Biochemist: The target is a copper amine oxidase-like N-terminal domain-containing protein from Paenibacillus: MTVIINGGRTFPNVTQAYRVPFRPGLTIYQALAETGAVRFNFNGQIVSVSGVPIGGRTTYQLQLNGRVIPASLLSFPVQRNDSVALVLIFNPILREEEGELAYEQDFLGSSSEQD

The starting design is a 94-residue minibinder: QEEKELIRALARVRIEVEANAGNEGLSEEDPEEEAEIMVRYLSPEQRNFLMSLAKAFEKAKDEKEEEEAYEEMDAIFDIMEDKAERKLEEERRQ

Where do they meet?

Structural biologist: Mostly on target loops. Binder helices 3 and 4 cover a hydrophobic patch of Leu64, Ile69, Leu73, Phe76 and Pro77, bordered by polar Arg67, Ser72, Gln79 and Asp82. All structures and outcomes here are computed, not measured.

Biochemist: In helix 3, Glu45 rests against target Pro24, Gly25 and Pro77. Gln46 contacts target Phe76 and hydrogen-bonds to Gln79 and the Pro77 backbone. If I introduce E45K and Q46N, does binding go down?

Structural biologist: Yes, it is predicted to drop sharply, and no reliable pose emerges. The shorter asparagine may not reach its partners, but the charge reversal could also matter.

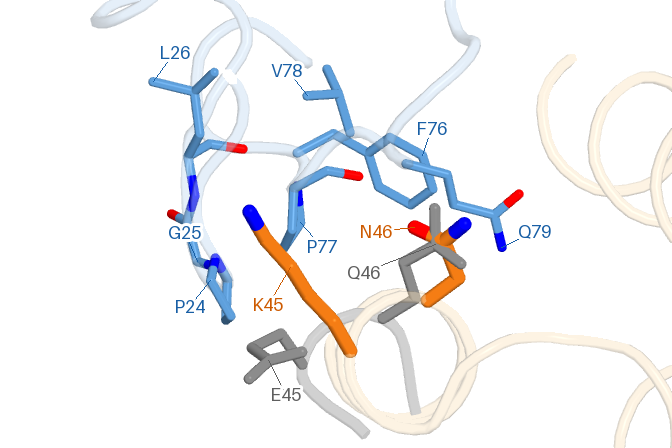
Q46N and E45K overlaid on the earlier pose near target Pro24, Pro77 and Gln79, with old side chains gray, new ones orange and target residues blue. Throughout, dashed lines are the polar contacts of just the one model drawn; some don't hold up in repeat predictions, and the text doesn't count them.

Biochemist: Phe49, in helix 3, lies against target Leu73, Ser75, Phe76 and Pro77. Does binding rise after F49M?

Structural biologist: No, it stays about flat in the prediction, so Phe49 remains. Methionine keeps all but Leu73, while binder Glu45 loses target Pro24. A flexible hydrophobic chain apparently can substitute for the ring.

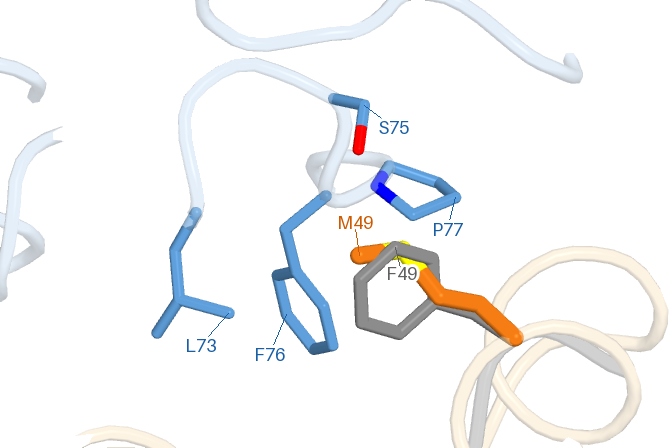
F49M beside target Leu73, Ser75, Phe76 and Pro77.

Biochemist: Ile79, in helix 4, nestles against target Leu64, Arg67 and Ile69. Is I79Q positive, negative or null for affinity?

Structural biologist: Strongly negative, by prediction, with no dependable pose. Burying a polar amide against hydrophobic neighbors is probably costly.

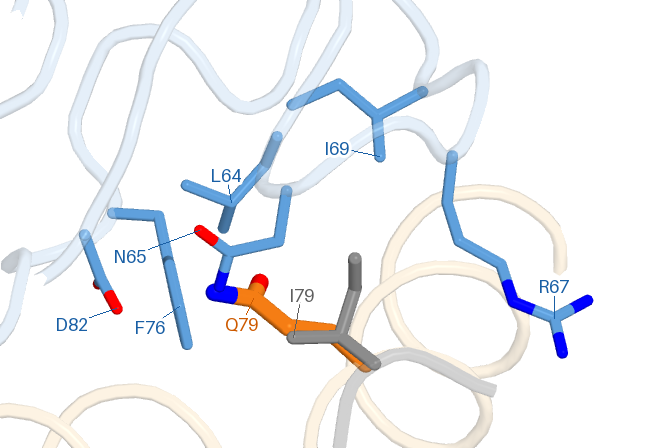
I79Q overlaid on the earlier pose near target Leu64, Arg67 and Ile69.

Biochemist: Lys64, in helix 4, has no stable target contact. Could K64E weaken the interaction?

Structural biologist: Unlikely; predicted binding stays similar. Glutamate makes no lasting contact either, which may explain the indifference to charge. The starting design remains the running best.

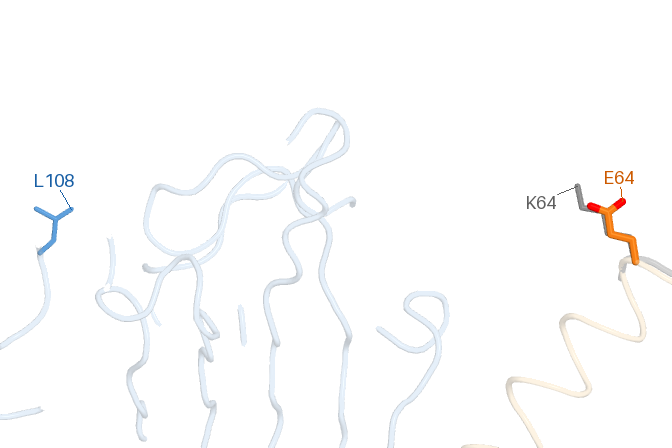
K64E with target Leu108.

Biochemist: In helix 4, Asp78 forms a salt bridge with target Arg67, beside the binder's Ile79. Are D78L and I79L likely to make the binder stickier?

Structural biologist: Yes, it is predicted to be stickier, and this becomes the running best. Leu78 lies along Arg67 without the bridge, and Leu79 keeps isoleucine's partners. Binder Ala75 gains target Pro70, while binder Lys83 loses its bridge to target Asp82. Better hydrophobic packing along the arginine's carbon chain may compensate, though neither edit is isolated.

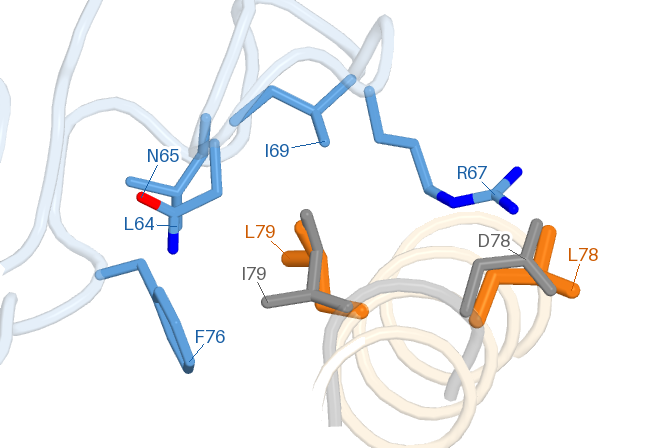
I79L and D78L near target Leu64, Arg67 and Ile69.

Biochemist: Glu72, in helix 4, hydrogen-bonds to target Ser72 and touches Leu73, which binder Phe49 also contacts. Binder Gln46 still bonds to target Pro77 and Gln79. Is the binder improved by Q46L, F49Y and E72N?

Structural biologist: It appears not; predicted binding worsens. Asn72 keeps the serine bond, Tyr49 loses Leu73, and Leu46 packs without hydrogen bonding. Those missing bonds are a plausible cause, but the edits come together.

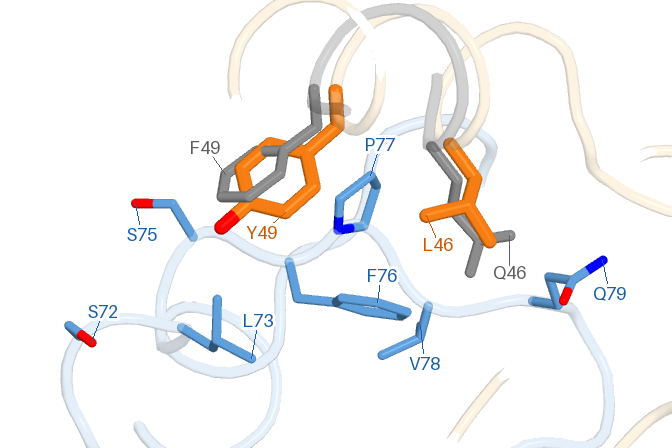
F49Y and Q46L near target Leu73, Phe76, Pro77 and Gln79.

Biochemist: Binder Glu45 and Gln46 both contact target Pro77, and Leu78 contacts target Arg67. If I introduce E45T, Q46Y and L78I, does binding go down?

Structural biologist: Yes, steeply in the prediction, leaving no trustworthy pose. Tyrosine may crowd the glutamine's place, and beta-branched threonine and isoleucine are less favorable in helices.

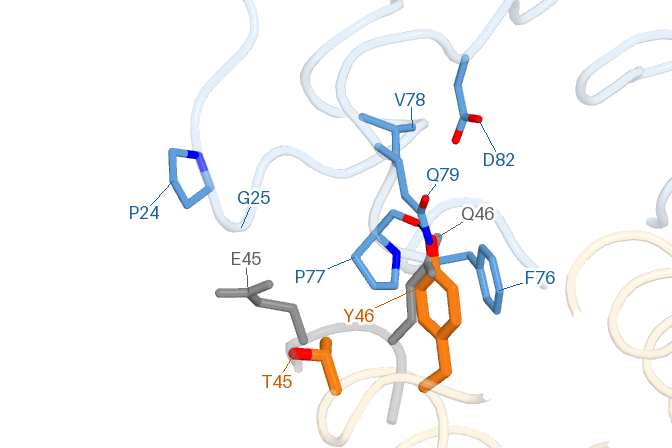
Q46Y and E45T overlaid on the earlier pose near target Pro24, Pro77 and Gln79.

Biochemist: Ile76, in helix 4, meets target Leu73 and Phe76; binder Gln1 and Arg93 have no regular partners. Does binding rise after Q1S, I76L and R93N?

Structural biologist: Yes, predicted binding rises, and all three enter the running best. Leu76 keeps the same partners, the terminal edits add none, and binder Ala75 loses target Pro70. Leucine may suit the helix better, but the contacts don't explain the gain.

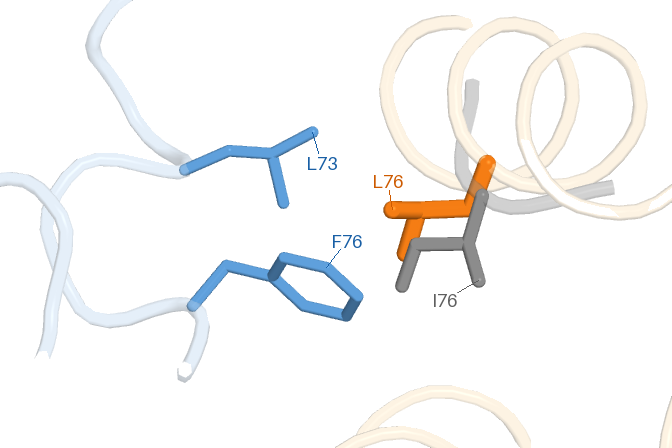
I76L against target Leu73 and Phe76.

Biochemist: Binder Leu79 sits against target Leu64 and Arg67, and the binder's Asp82, in helix 4, forms a salt bridge with that arginine. How do L79G and D82F rate for affinity?

Structural biologist: Very negative, the prediction says. Both new residues only graze the target, and new contacts elsewhere don't make up for it. Glycine probably leaves a cavity and loosens the helix, while phenylalanine cannot pair with a charge.

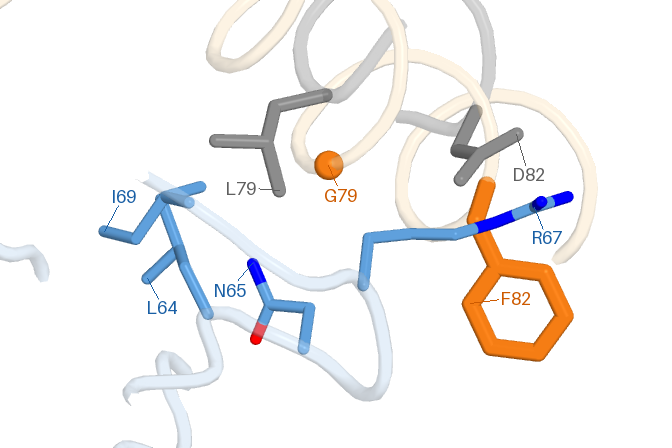
L79G and D82F near target Leu64, Asn65 and Arg67.

Biochemist: Lys83, in helix 4, hydrogen-bonds to target Gln79, as does binder Gln46; Glu45 touches target Pro24, Gly25 and Pro77. Could E45P, Q46M and K83E weaken the interaction?

Structural biologist: Yes, the predicted weakening is severe, and no convincing pose remains. Methionine lacks the amide, proline constrains the backbone, and glutamate may repel target Asp82. Any could contribute.

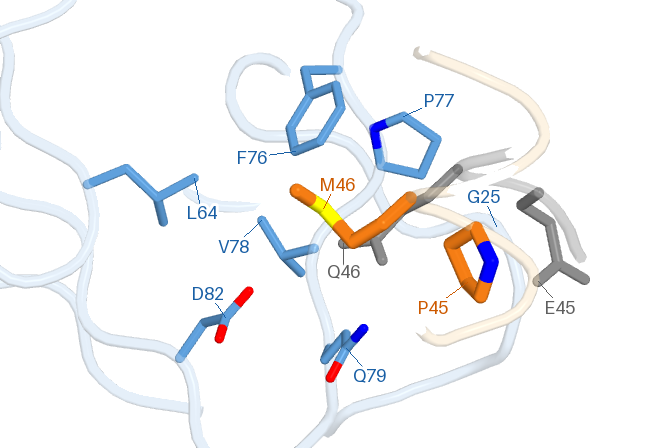
Q46M and E45P overlaid on the earlier pose near target Gly25, Pro77 and Gln79.

Biochemist: Tyr41, in helix 2, makes a backbone hydrogen bond with target Gln79. Binder Leu76 touches target Leu73 and Phe76, and Leu78 touches target Arg67. Would Y41T, L76I and L78Q make it stickier?

Structural biologist: No, it is predicted to be less sticky. Thr41 and Ile76 retain those contacts and Gln78 adds a hydrogen bond to Arg67, but binder Ala75 loses target Ile69. The losses may reflect poorer packing, as both leucines belong to earlier gains.

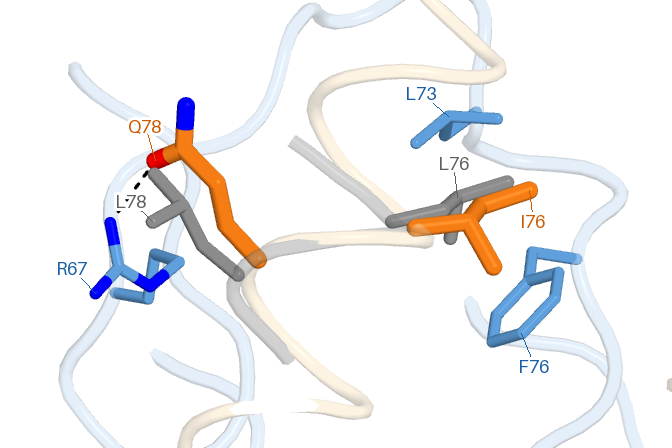
L76I and L78Q near target Arg67, Leu73 and Phe76.

Biochemist: Beside Tyr41's backbone bond, binder loop residue Leu42 just brushes target Gln79. Leu78 still lies along target Arg67. Is the binder improved by Y41A, L42I and L78F?

Structural biologist: It appears not; modelled binding is far worse. Those contacts persist, and binder Lys83 even regains its bridge to target Asp82, so the contacts offer no explanation. The binder's own packing might suffer.

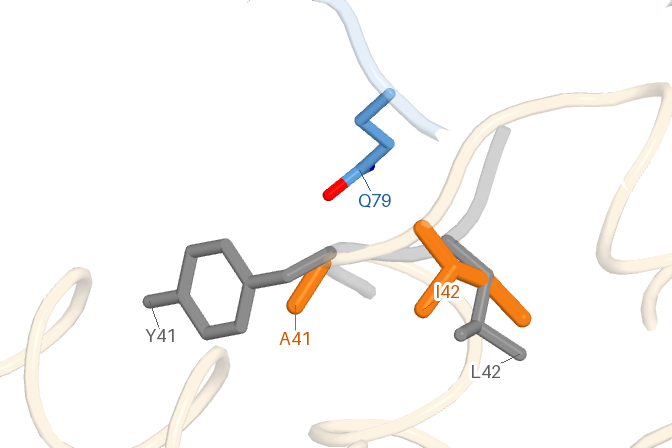
Y41A and L42I near target Gln79.

Biochemist: Binder Gln46 still touches target Phe76 and bonds to Pro77 and Gln79. If I introduce Q46R alone, does binding go down?

Structural biologist: Yes, predicted binding drops a long way. Arginine keeps the Pro77 bond and gains a salt bridge to target Asp82, but both it and binder Tyr41 lose their bonds to Gln79. Glutamine's length and its amide, both donor and acceptor, seem to fit this spot.

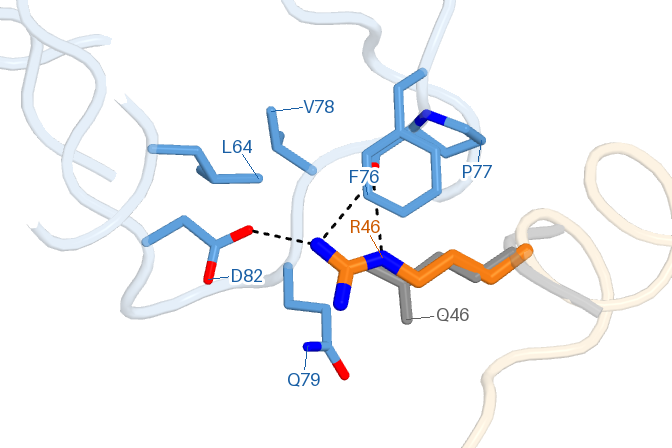
Q46R near target Pro77, Gln79 and Asp82.

Biochemist: Binder Glu72 bonds to target Ser72, and Lys83 to target Gln79. Does binding rise after E72A and K83V?

Structural biologist: No, it falls in the model. Ala72 touches only target Leu73, and Val83 has no consistent partner. Either lost hydrogen bond could be responsible.

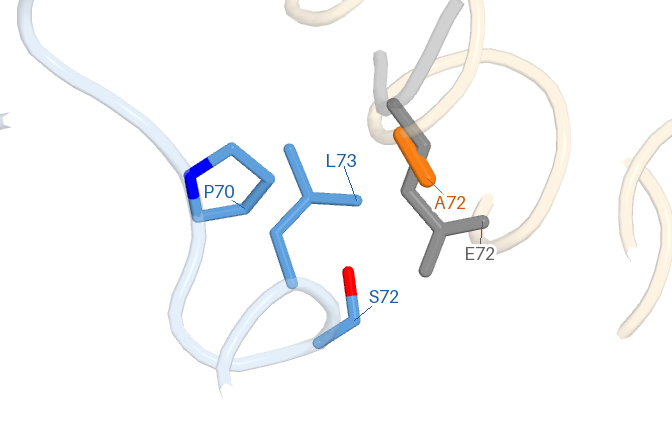
E72A near target Pro70, Ser72 and Leu73.

Biochemist: Binder Phe49 covers target Leu73, Ser75, Phe76 and Pro77. Is F49W positive, negative or null?

Structural biologist: Heavily negative for predicted affinity. Tryptophan keeps those partners and adds hydrogen bonding to Ser75, so the contacts don't account for it. Since methionine is tolerated, the larger ring may be too bulky.

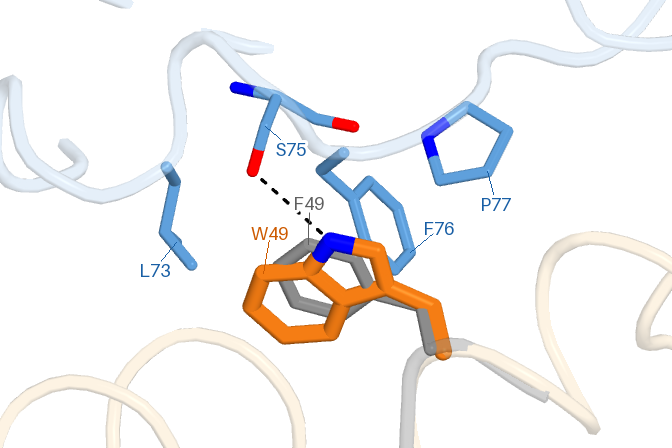
F49W against target Leu73, Ser75, Phe76 and Pro77.

Biochemist: Glu66, in helix 4, makes no steady target contact. Could E66L weaken the interaction?

Structural biologist: Unlikely; it is predicted to strengthen it, and joins the running best. Leucine makes no steady contact either, so the effect is presumably indirect, perhaps stabilizing a glutamate-rich helix.

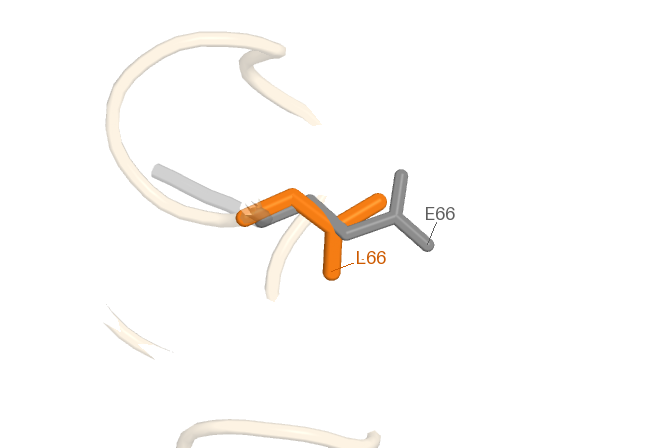
E66L, with no target residue close enough to draw.

Biochemist: Arg40 in helix 2 and Phe57 in helix 3 have no stable target partners, and binder Leu42 skims target Gln79. Would R40K, L42Y and F57R make it stickier?

Structural biologist: No, much less sticky by prediction. Tyr42 reaches target Phe76, Arg57 grazes target Ser72, and Lys40 adds nothing. Replacing hydrophobic residues may disturb the binder's core, though the cause isn't isolated.

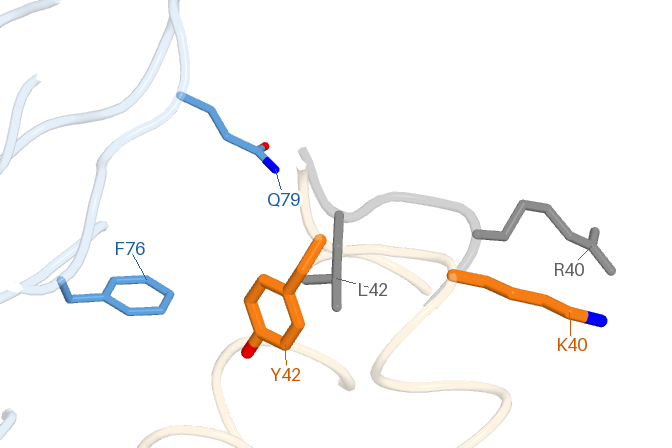
L42Y and R40K near target Phe76 and Gln79.

Biochemist: Ala19, in helix 1, has no lasting target contact, while binder Glu72 bonds to target Ser72 and touches Leu73. Is the binder improved by A19G and E72A?

Structural biologist: It appears not; predicted binding worsens. Ala72 again keeps only Leu73, and Gly19 gains no partner. Both E72A candidates fare worse, which points to the serine bond, although glycine could also weaken helix 1.

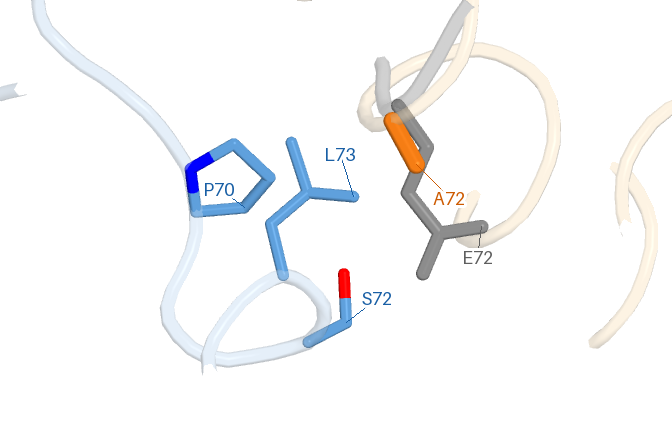
E72A beside target Pro70, Ser72 and Leu73.

Biochemist: Which design is best overall?

Structural biologist: The one carrying Q1S, E66L, I76L, D78L, I79L and R93N: SEEKELIRALARVRIEVEANAGNEGLSEEDPEEEAEIMVRYLSPEQRNFLMSLAKAFEKAKDEKELEEAYEEMDALFLLMEDKAERKLEEERNQ

Its predicted binding is far better than the starting design's, with a confidently modelled interface.

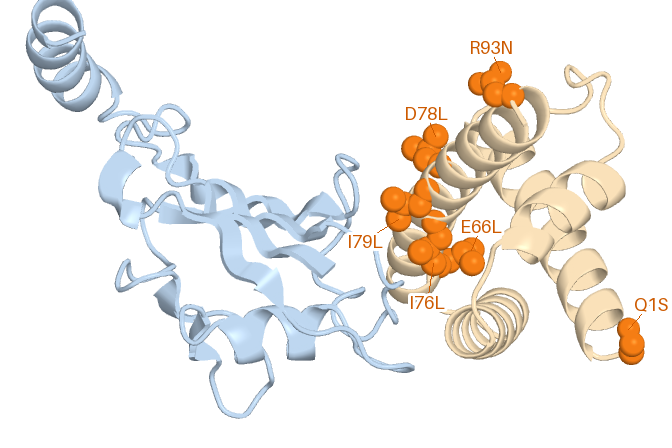
The final complex, with the target pale blue, the binder pale orange and side chains that differ from the start as orange spheres.

Biochemist: So what does this target want from a binder?

Structural biologist: The predictions favor a hydrophobic center with well-fitted polar edges. That means phenylalanine or methionine at binder position 49 against target Phe76 and Pro77, and leucines at 76, 78 and 79 facing target Leu73, Phe76, Arg67 and Leu64, though those leucines arrive only in combinations. Leucine at 66 appears to help indirectly.

At the edges, they favor Gln46 and the Tyr41 backbone bonding to target Gln79. With less direct evidence, they also support keeping binder Glu45 by target Pro77, Glu72 for target Ser72, Asp82 for target Arg67 and Lys83 for target Gln79. They argue against glutamine at 79, tryptophan at 49 and arginine at 46, and against assuming that an extra hydrogen bond or salt bridge makes a better design.